# Designing a nanobody against ribonuclease VapC

The target was ribonuclease VapC from Actinomycetota.

Target sequence: MKVIDASAFIDSVSHGERGPALGLHLEDDLFAPDLLVSEVLAFLRRKLQQGKLTQAEADDLVQRFRRAPIEYLHTWPYAEQIWQWRHTMTAYDATYVALAADLGATLVTSDLRLARAAAGLVPVIAV

Starting nanobody, numbered sequentially along the chain: QVQLQESGGGLVQPGGSLTLSCAASGYTFSNYDMGWFRQAPGKENEGVAAISSSGRKTTYADSVKGRFTISRDNAKDTVYLRMNSLKPEDTAIYYCASGVYLGGGNWLWKYWGQGTQVTVSS

Folding the sequences together gives this model.
């Protein structure tokens, strides 16, 4: 089981070093909090406003995000845990870490700040 | 220093067998999914096989199903590709890679080996 953050998702769809076209599928469960939706869409809107994406490119990425096989979970049960970590990470980051801890999942991120903050709390793949 | 080092390539006759090994160092190997890729002369690099971090789930390209077997030993930080019933079209440089499967056919490949040559000819 894996929990993915916005940084790793965006990298997975934005850069061509996803490798050669594999056509290979593993059966593995991918999870995220609903917060991921807001973070991905806010990122795409920002890139569009900056002229770093065309409208057509942004629309395509939104559709790819909507089709990604991610199971979204509610995070309100983690409010106390998120509060307990307030001194070492943001509430946004703690949401991903709390979900990963509860599921016994590995956190996948390309954000080195989050990877360092989560180290020792959950397994982390820093991509 | 992260390093992936393939070995076990060589020259083999059609119908023969080889086993490739990929030794990993410098990172937590057991956290990553692993894959084997190959690139034949004049062709695009293609995925051959992949295995989950636990070793419990595998997938293969259609061209190698039933002939190739991927496995891993997390205690030795090594992934293997056993190749049976080799054909001339299997001739390629074979690469191992460490990465993460993100569902829907999406991968992030982070570390790559240097490759080992497999040649299948009479």
């Amino acid at each position: 089981m894996k929990v993915i953050d916005a940084s790793a998702f965006i990298d997975s769809v934005s850069h061509g070093e996803r490798g050669p076209a594999l056509g290979l599928h593993l059966e593995d469960d991918l999870f995220a909090p609903d917060l991921l939706v807001s973070e991905v869409l806010a990122f795409l809107r920002r890139k569009l406003q900056q002229g770093k994406l065309t409208q057509a490119e942004a629309d395509d990425l939104v559709q790819r995000f909507r089709r990604a096989p991610i199971e979204y979970l509610h995070t309100w049960p983690y409010a106390e845990q998120i509060w307990q970590w307030r001194h070492t990470m943001t509430a946004y980051d703690a949401t991903y870490v709390a979900l990963a801890a509860d599921l016994g999942a590995t956190l996948v991120t390309s954000d080195l700040r989050l990877a360092r903050a989560a180290a020792g709390l959950v397994p982390v793949i820093a991509v | 220093q992260v390093q992936l080092q393939e070995s076990g390539g060589g020259l083999v006759q059609p119908g023969g067998s080889l086993t490739l090994s990929c030794a990993a160092s410098g990172y937590t190997f057991s956290n990553y999914d692993m894959g084997w890729f190959r690139q034949a002369p004049g062709k695009e690099n293609e995925g051959v096989a992949a295995i989950s971090s636990s070793g419990r789930k595998t997938t293969y390209a259609d061209s190698v199903k039933g002939r190739f077997t991927i496995s891993r030993d997390n205690a030795k930080d090594t992934v293997y590709l056993r190749m049976n019933s080799l054909k001339p079209e299997d001739t390629a440089i074979y690469y191992c890679a460490s990465g993460v499967y993100l569902g829907g056919g999406n991968w992030l490949w982070k570390y790559w080996g240097q490759g080992t040559q497999v040649t299948v000819s009479s």

Every structure and binding outcome described here was computed, not measured.

## Step 1: Y101P + G104A

The prediction flagged Y101P + G104A as a possible loss of affinity. In the nanobody's CDR3 loop, Y101 had hydrogen-bonded to target H25 and rested against H25 and L26, while G104 only grazed target H25 and P69. The variant could not be placed reliably on the target. Proline removes the aromatic ring, and both substitutions restrict the backbone, so either could have contributed. The starting design remained the baseline.

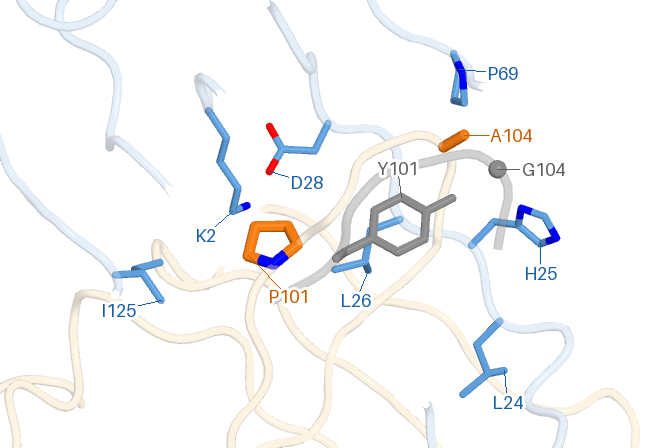
Y101P + G104A laid onto the earlier design's pose, with old side chains in gray, new ones in orange and target residues, including H25, L26 and P69, in blue. Here and below, any dashes link polar atoms that lie close in one sampled model; the text follows the consensus of the predictions, so the two can differ.

## Step 2: K110R

For K110R, predicted affinity came out flat. K110, in CDR3, had hydrogen-bonded to the backbone of target A126 and touched both A126 and V127. Arginine moved the bond to the V127 backbone and kept contact with that residue alone. One long, positive side chain apparently served about as well as another, and the baseline kept K110.

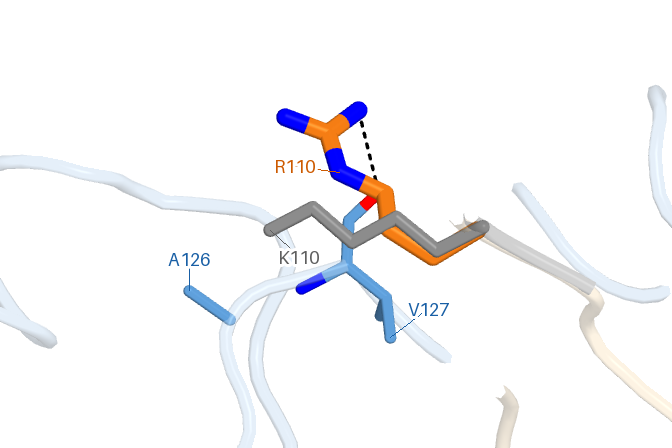
K110R beside target A126 and V127.

## Step 3: K57S + L108I

The K57S + L108I mutant was expected to bind far more tightly than the baseline. In CDR2, serine preserved lysine's contact with target E27, including the hydrogen bond to its backbone. In CDR3, isoleucine stayed against target S12 and V127 but gave up leucine's contact with D11. Binder W109 also gained a contact with target A21.

Serine may have made the same bond with less flexibility to lose, and isoleucine may have kept a nonpolar group away from the acidic D11. Neither substitution was tested alone, so their shares were unknown. Both entered the baseline.

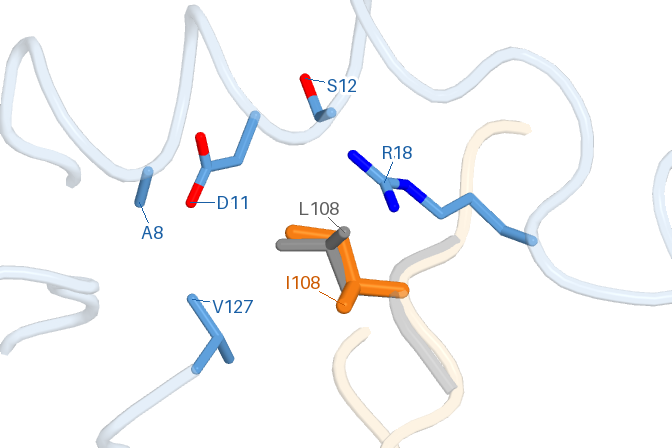
L108I among target D11, S12 and V127.

## Step 4: Y101L

Y101L probably impaired binding severely, according to the prediction. Tyrosine had lain against target H25 and L26 and hydrogen-bonded to H25, whereas the leucine variant yielded no dependable binding arrangement. Leucine is hydrophobic but has neither a flat ring nor a hydroxyl group, which suggested that this site needed more than nonpolar bulk. Y101 was retained.

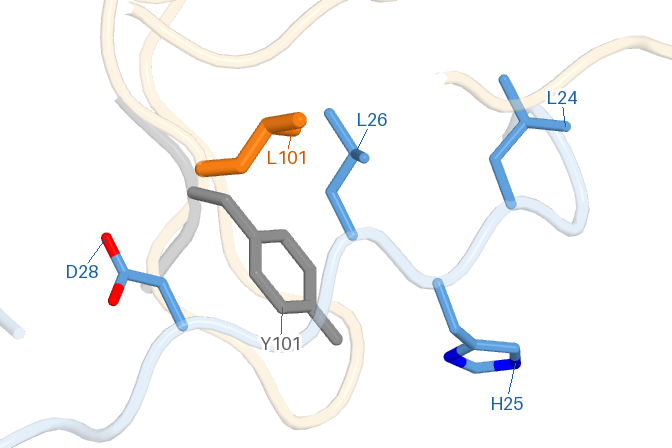
Y101L near target L24, H25, L26 and D28.

## Step 5: K110Q

K110Q was flagged for a possible gain in predicted affinity. Glutamine kept the hydrogen bond to the target A126 backbone and the contact with V127, but no longer packed against A126. Elsewhere, binder N31 gained a contact with target I125, and binder Y32 lost a hydrogen bond to the A126 backbone. Since arginine had made little difference, removal of the positive charge was a plausible cause. K110Q was carried forward.

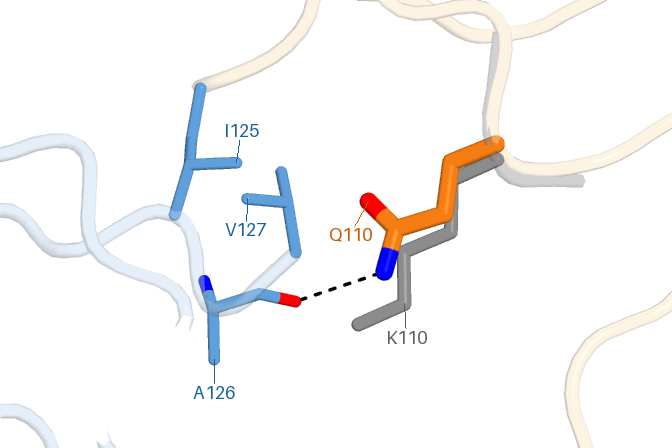
K110Q alongside target I125, A126 and V127.

## Step 6: N31I

With N31I, computed affinity went up. N31, in CDR1, had touched target I125 and hydrogen-bonded to the V124 backbone. Isoleucine surrendered that bond but spread across target T106, P123 and I125. An exposed hydrogen bond often contributes little because water can replace it, so covering this largely nonpolar patch was probably worth more. N31I joined the baseline.

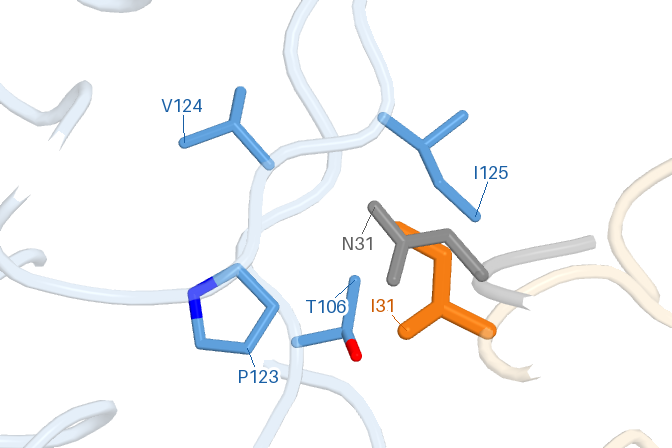
N31I with target T106, P123, V124 and I125.

## Step 7: T59N

The T59N mutant was predicted to bind much as the baseline did. T59, in CDR2, had lain along target L24, H25 and L26. Asparagine packed only against L24 but added a hydrogen bond to the H25 backbone. Binder F37 also reached target P20 and L22, and binder N106 bonded to target S12. These gains may simply have offset the lost packing, and T59 stayed.

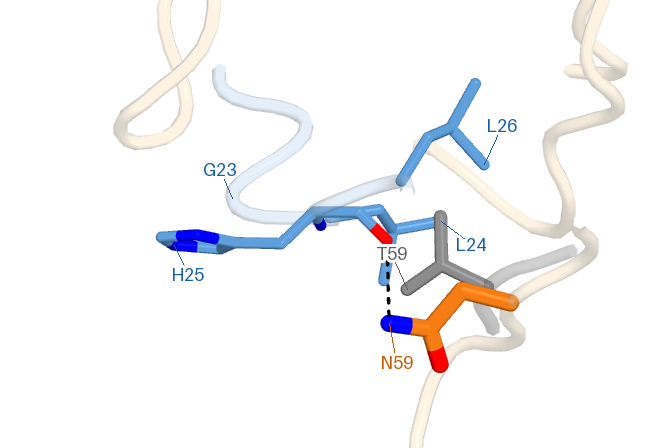
T59N next to target G23, L24, H25 and L26.

## Step 8: S57R

In the model, S57R probably weakened binding. Arginine kept serine's contact and backbone hydrogen bond with target E27 and even added a salt bridge to it, so the contacts alone did not explain the loss. The cost of ordering and partly desolvating a long, charged side chain may have exceeded the return. The baseline kept S57.

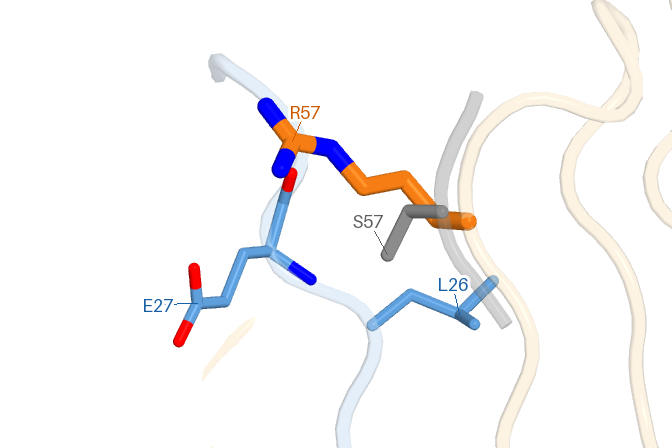
S57R beside target L26 and E27.

## Step 9: S57A

The calculation flagged S57A as a possible loss of affinity. Alanine lost the hydrogen bond to the target E27 backbone and only brushed L26 and E27. New contacts of binder F37 with target P20 and binder L102 with target V108 did not compensate. Taken with the arginine result, this suggested that position 57 benefited from being both small and able to hydrogen-bond. Serine was retained.

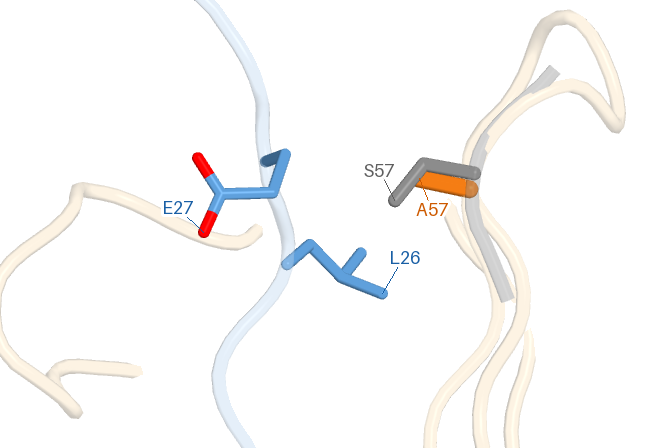
S57A near target L26 and E27.

## Step 10: D33Q + G104N

For D33Q + G104N, predicted affinity fell sharply. D33, in CDR1, had formed a salt bridge with target K2 and packed against L26, although it lay near the like-charged D28. Glutamine merely skimmed L26 and D28, and binder N104 made only glancing contact with target R67, A68 and P69. Binder S57 also lost its hold on target E27, and binder T59 its contact with target H25.

The broken salt bridge was a likely cause, but replacing a flexible glycine could also have strained CDR3. Neither substitution was kept.

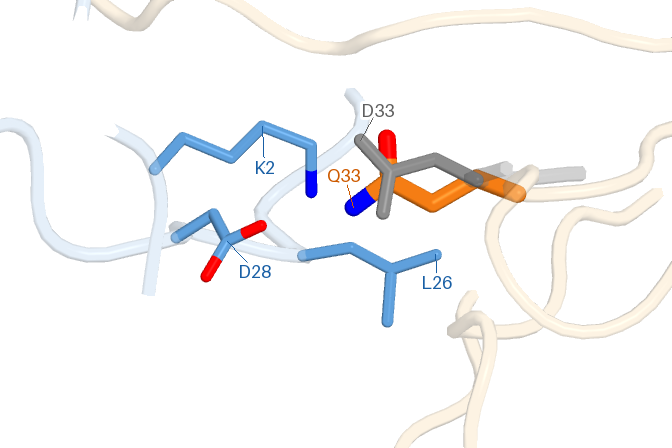
D33Q among target K2, L26 and D28.

## Step 11: L102T

The L102T mutant was expected to bind less tightly than the baseline. L102, in CDR3, had nestled against the hydrophobic strand residues I4 and L30 of the target. Threonine kept I4 and both touched and hydrogen-bonded to target S12, but no longer reached L30. The backbone hydrogen bond from binder Y101 to target K2 also disappeared. The new polar bond seemed a poor exchange for leucine's nonpolar reach, and L102 remained.

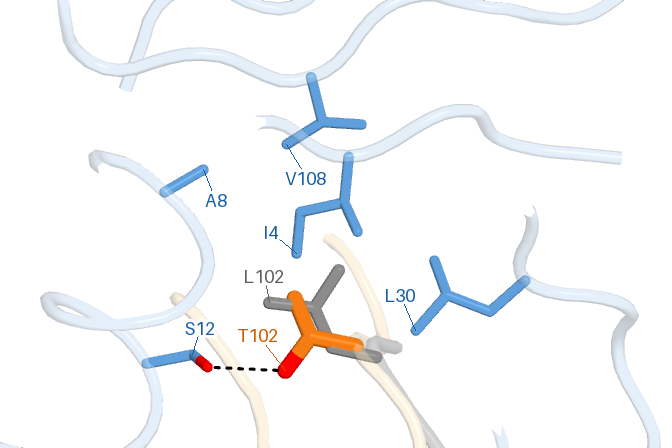
L102T with target I4, S12 and L30.

## Step 12: T58V

T58V probably made no difference to modelled binding. At this CDR2 position, threonine and valine alike scarcely met target L26. The two have similar shapes, and the hydroxyl had no bond with the target to lose, which likely explained the tolerance. The baseline was unchanged.

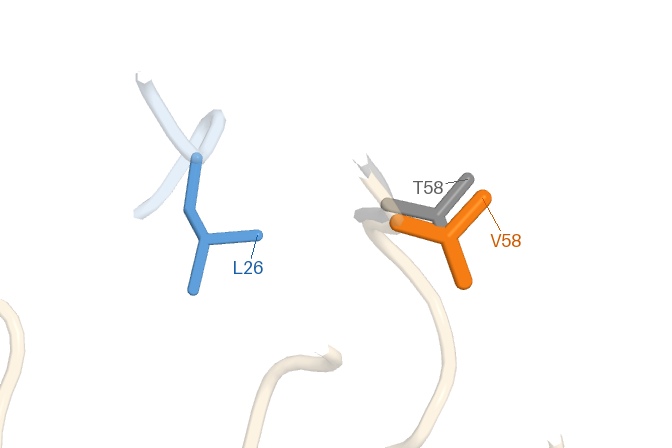
T58V near target L26.

## Step 13: Q110A

Q110A was flagged as possibly neutral for predicted affinity. Glutamine had bonded to the target A126 backbone and touched V127, whereas alanine made no lasting contact. Binder F37 and W107 gained contacts with target P20 and A21, respectively. The bond thus appeared dispensable, supporting the inference that K110Q had helped by removing a charge. Q110 stayed in the baseline.

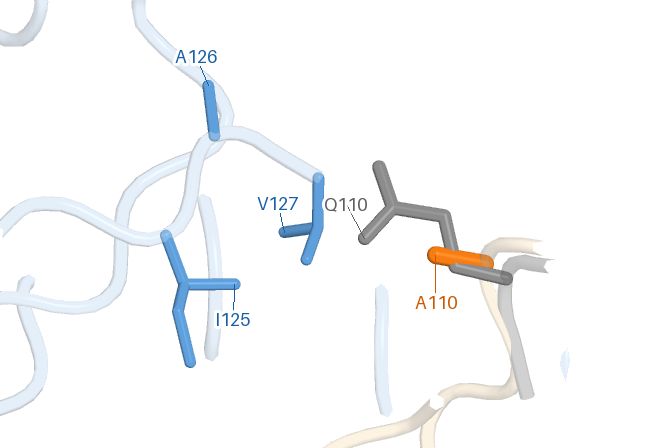
Q110A alongside target I125, A126 and V127.

## Step 14: S52L

With S52L, computed affinity went down. S52, in CDR2, had hardly reached target L26, while leucine pressed against L26 and D28. However, binder D33, S57 and T59 lost their packing against target L26, E27 and H25, respectively. The larger side chain may have wedged its neighbors away from this target loop. S52 was kept.

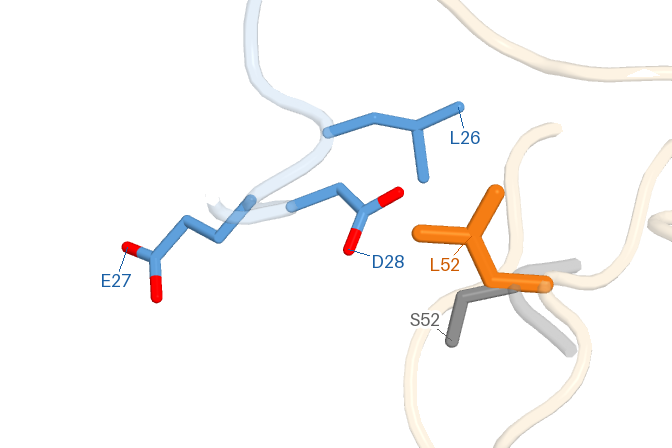
S52L beside target L26, E27 and D28.

## Step 15: I51S + Y101L

The I51S + Y101L mutant was predicted to bind far more weakly than the baseline. I51, in CDR2, had only grazed target L26, and serine made no consistent contact. Leucine at position 101 still touched L26 but lost tyrosine's packing and hydrogen bond with target H25, along with the backbone bond to target K2. Binder D33 lost contact with L26, and binder T59 with H25 and L26.

Given step 4, Y101L could have accounted for the loss, although a contribution from I51S was not excluded. Neither was adopted.

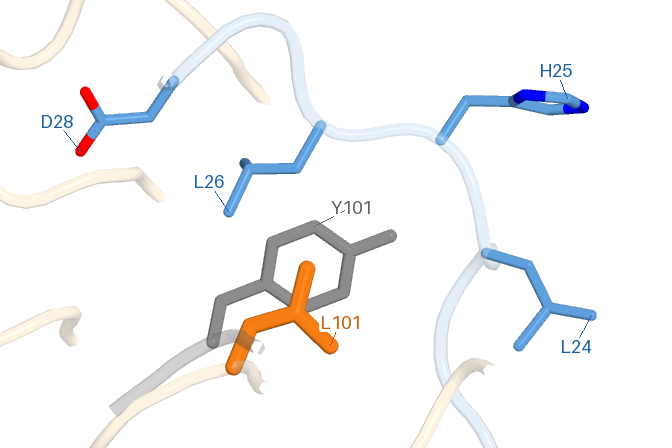
Y101L with target L24, H25, L26 and D28.

## The resulting design

The best design carried N31I + K57S + L108I + K110Q. It was predicted to bind far better than the starting nanobody, and its interface was modelled with confidence.

Final sequence: QVQLQESGGGLVQPGGSLTLSCAASGYTFSIYDMGWFRQAPGKENEGVAAISSSGRSTTYADSVKGRFTISRDNAKDTVYLRMNSLKPEDTAIYYCASGVYLGGGNWIWQYWGQGTQVTVSS

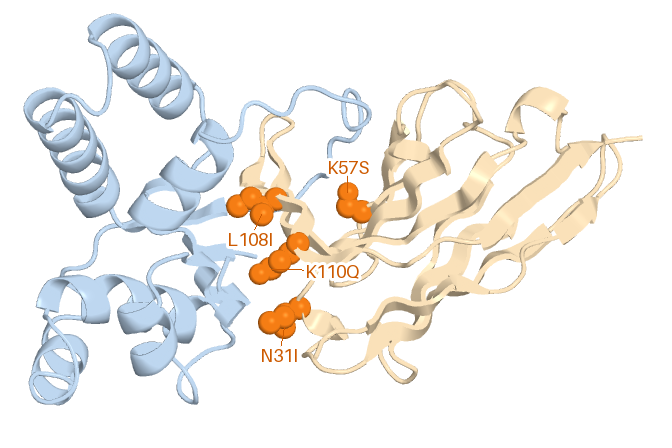
The whole final complex, with the target in pale blue, the binder in pale orange and the side chains that differ from the start as orange spheres.

## What this target wants from a binder

The predictions favored a close fit along the target loop from L24 to E27. Binder Y101 supplied an aromatic ring and a hydrogen bond at target H25, and position 57 did best with a small hydrogen-bonding serine facing E27. Binder T59, G105 and W107 also lined this loop, while the acidic D33 paired with target K2, although its importance was never tested alone.

Against the target's strands, the predictions favored sizeable hydrophobic side chains: leucine at binder position 102 for target I4 and L30, and isoleucine at 31 for target T106, P123 and I125. Isoleucine at binder position 108 belonged to the most beneficial pair of substitutions. At position 110, uncharged side chains were preferred, with or without a hydrogen bond.

The binder changes to avoid, on these predictions, were leucine at 101, a shorter polar residue at 102, added bulk at 52, arginine or alanine at 57, and positive charge at 110. Both pairs that replaced G104 also fared worse, without isolating its role. An added contact did not guarantee better predicted binding, particularly when existing contacts were lost in exchange.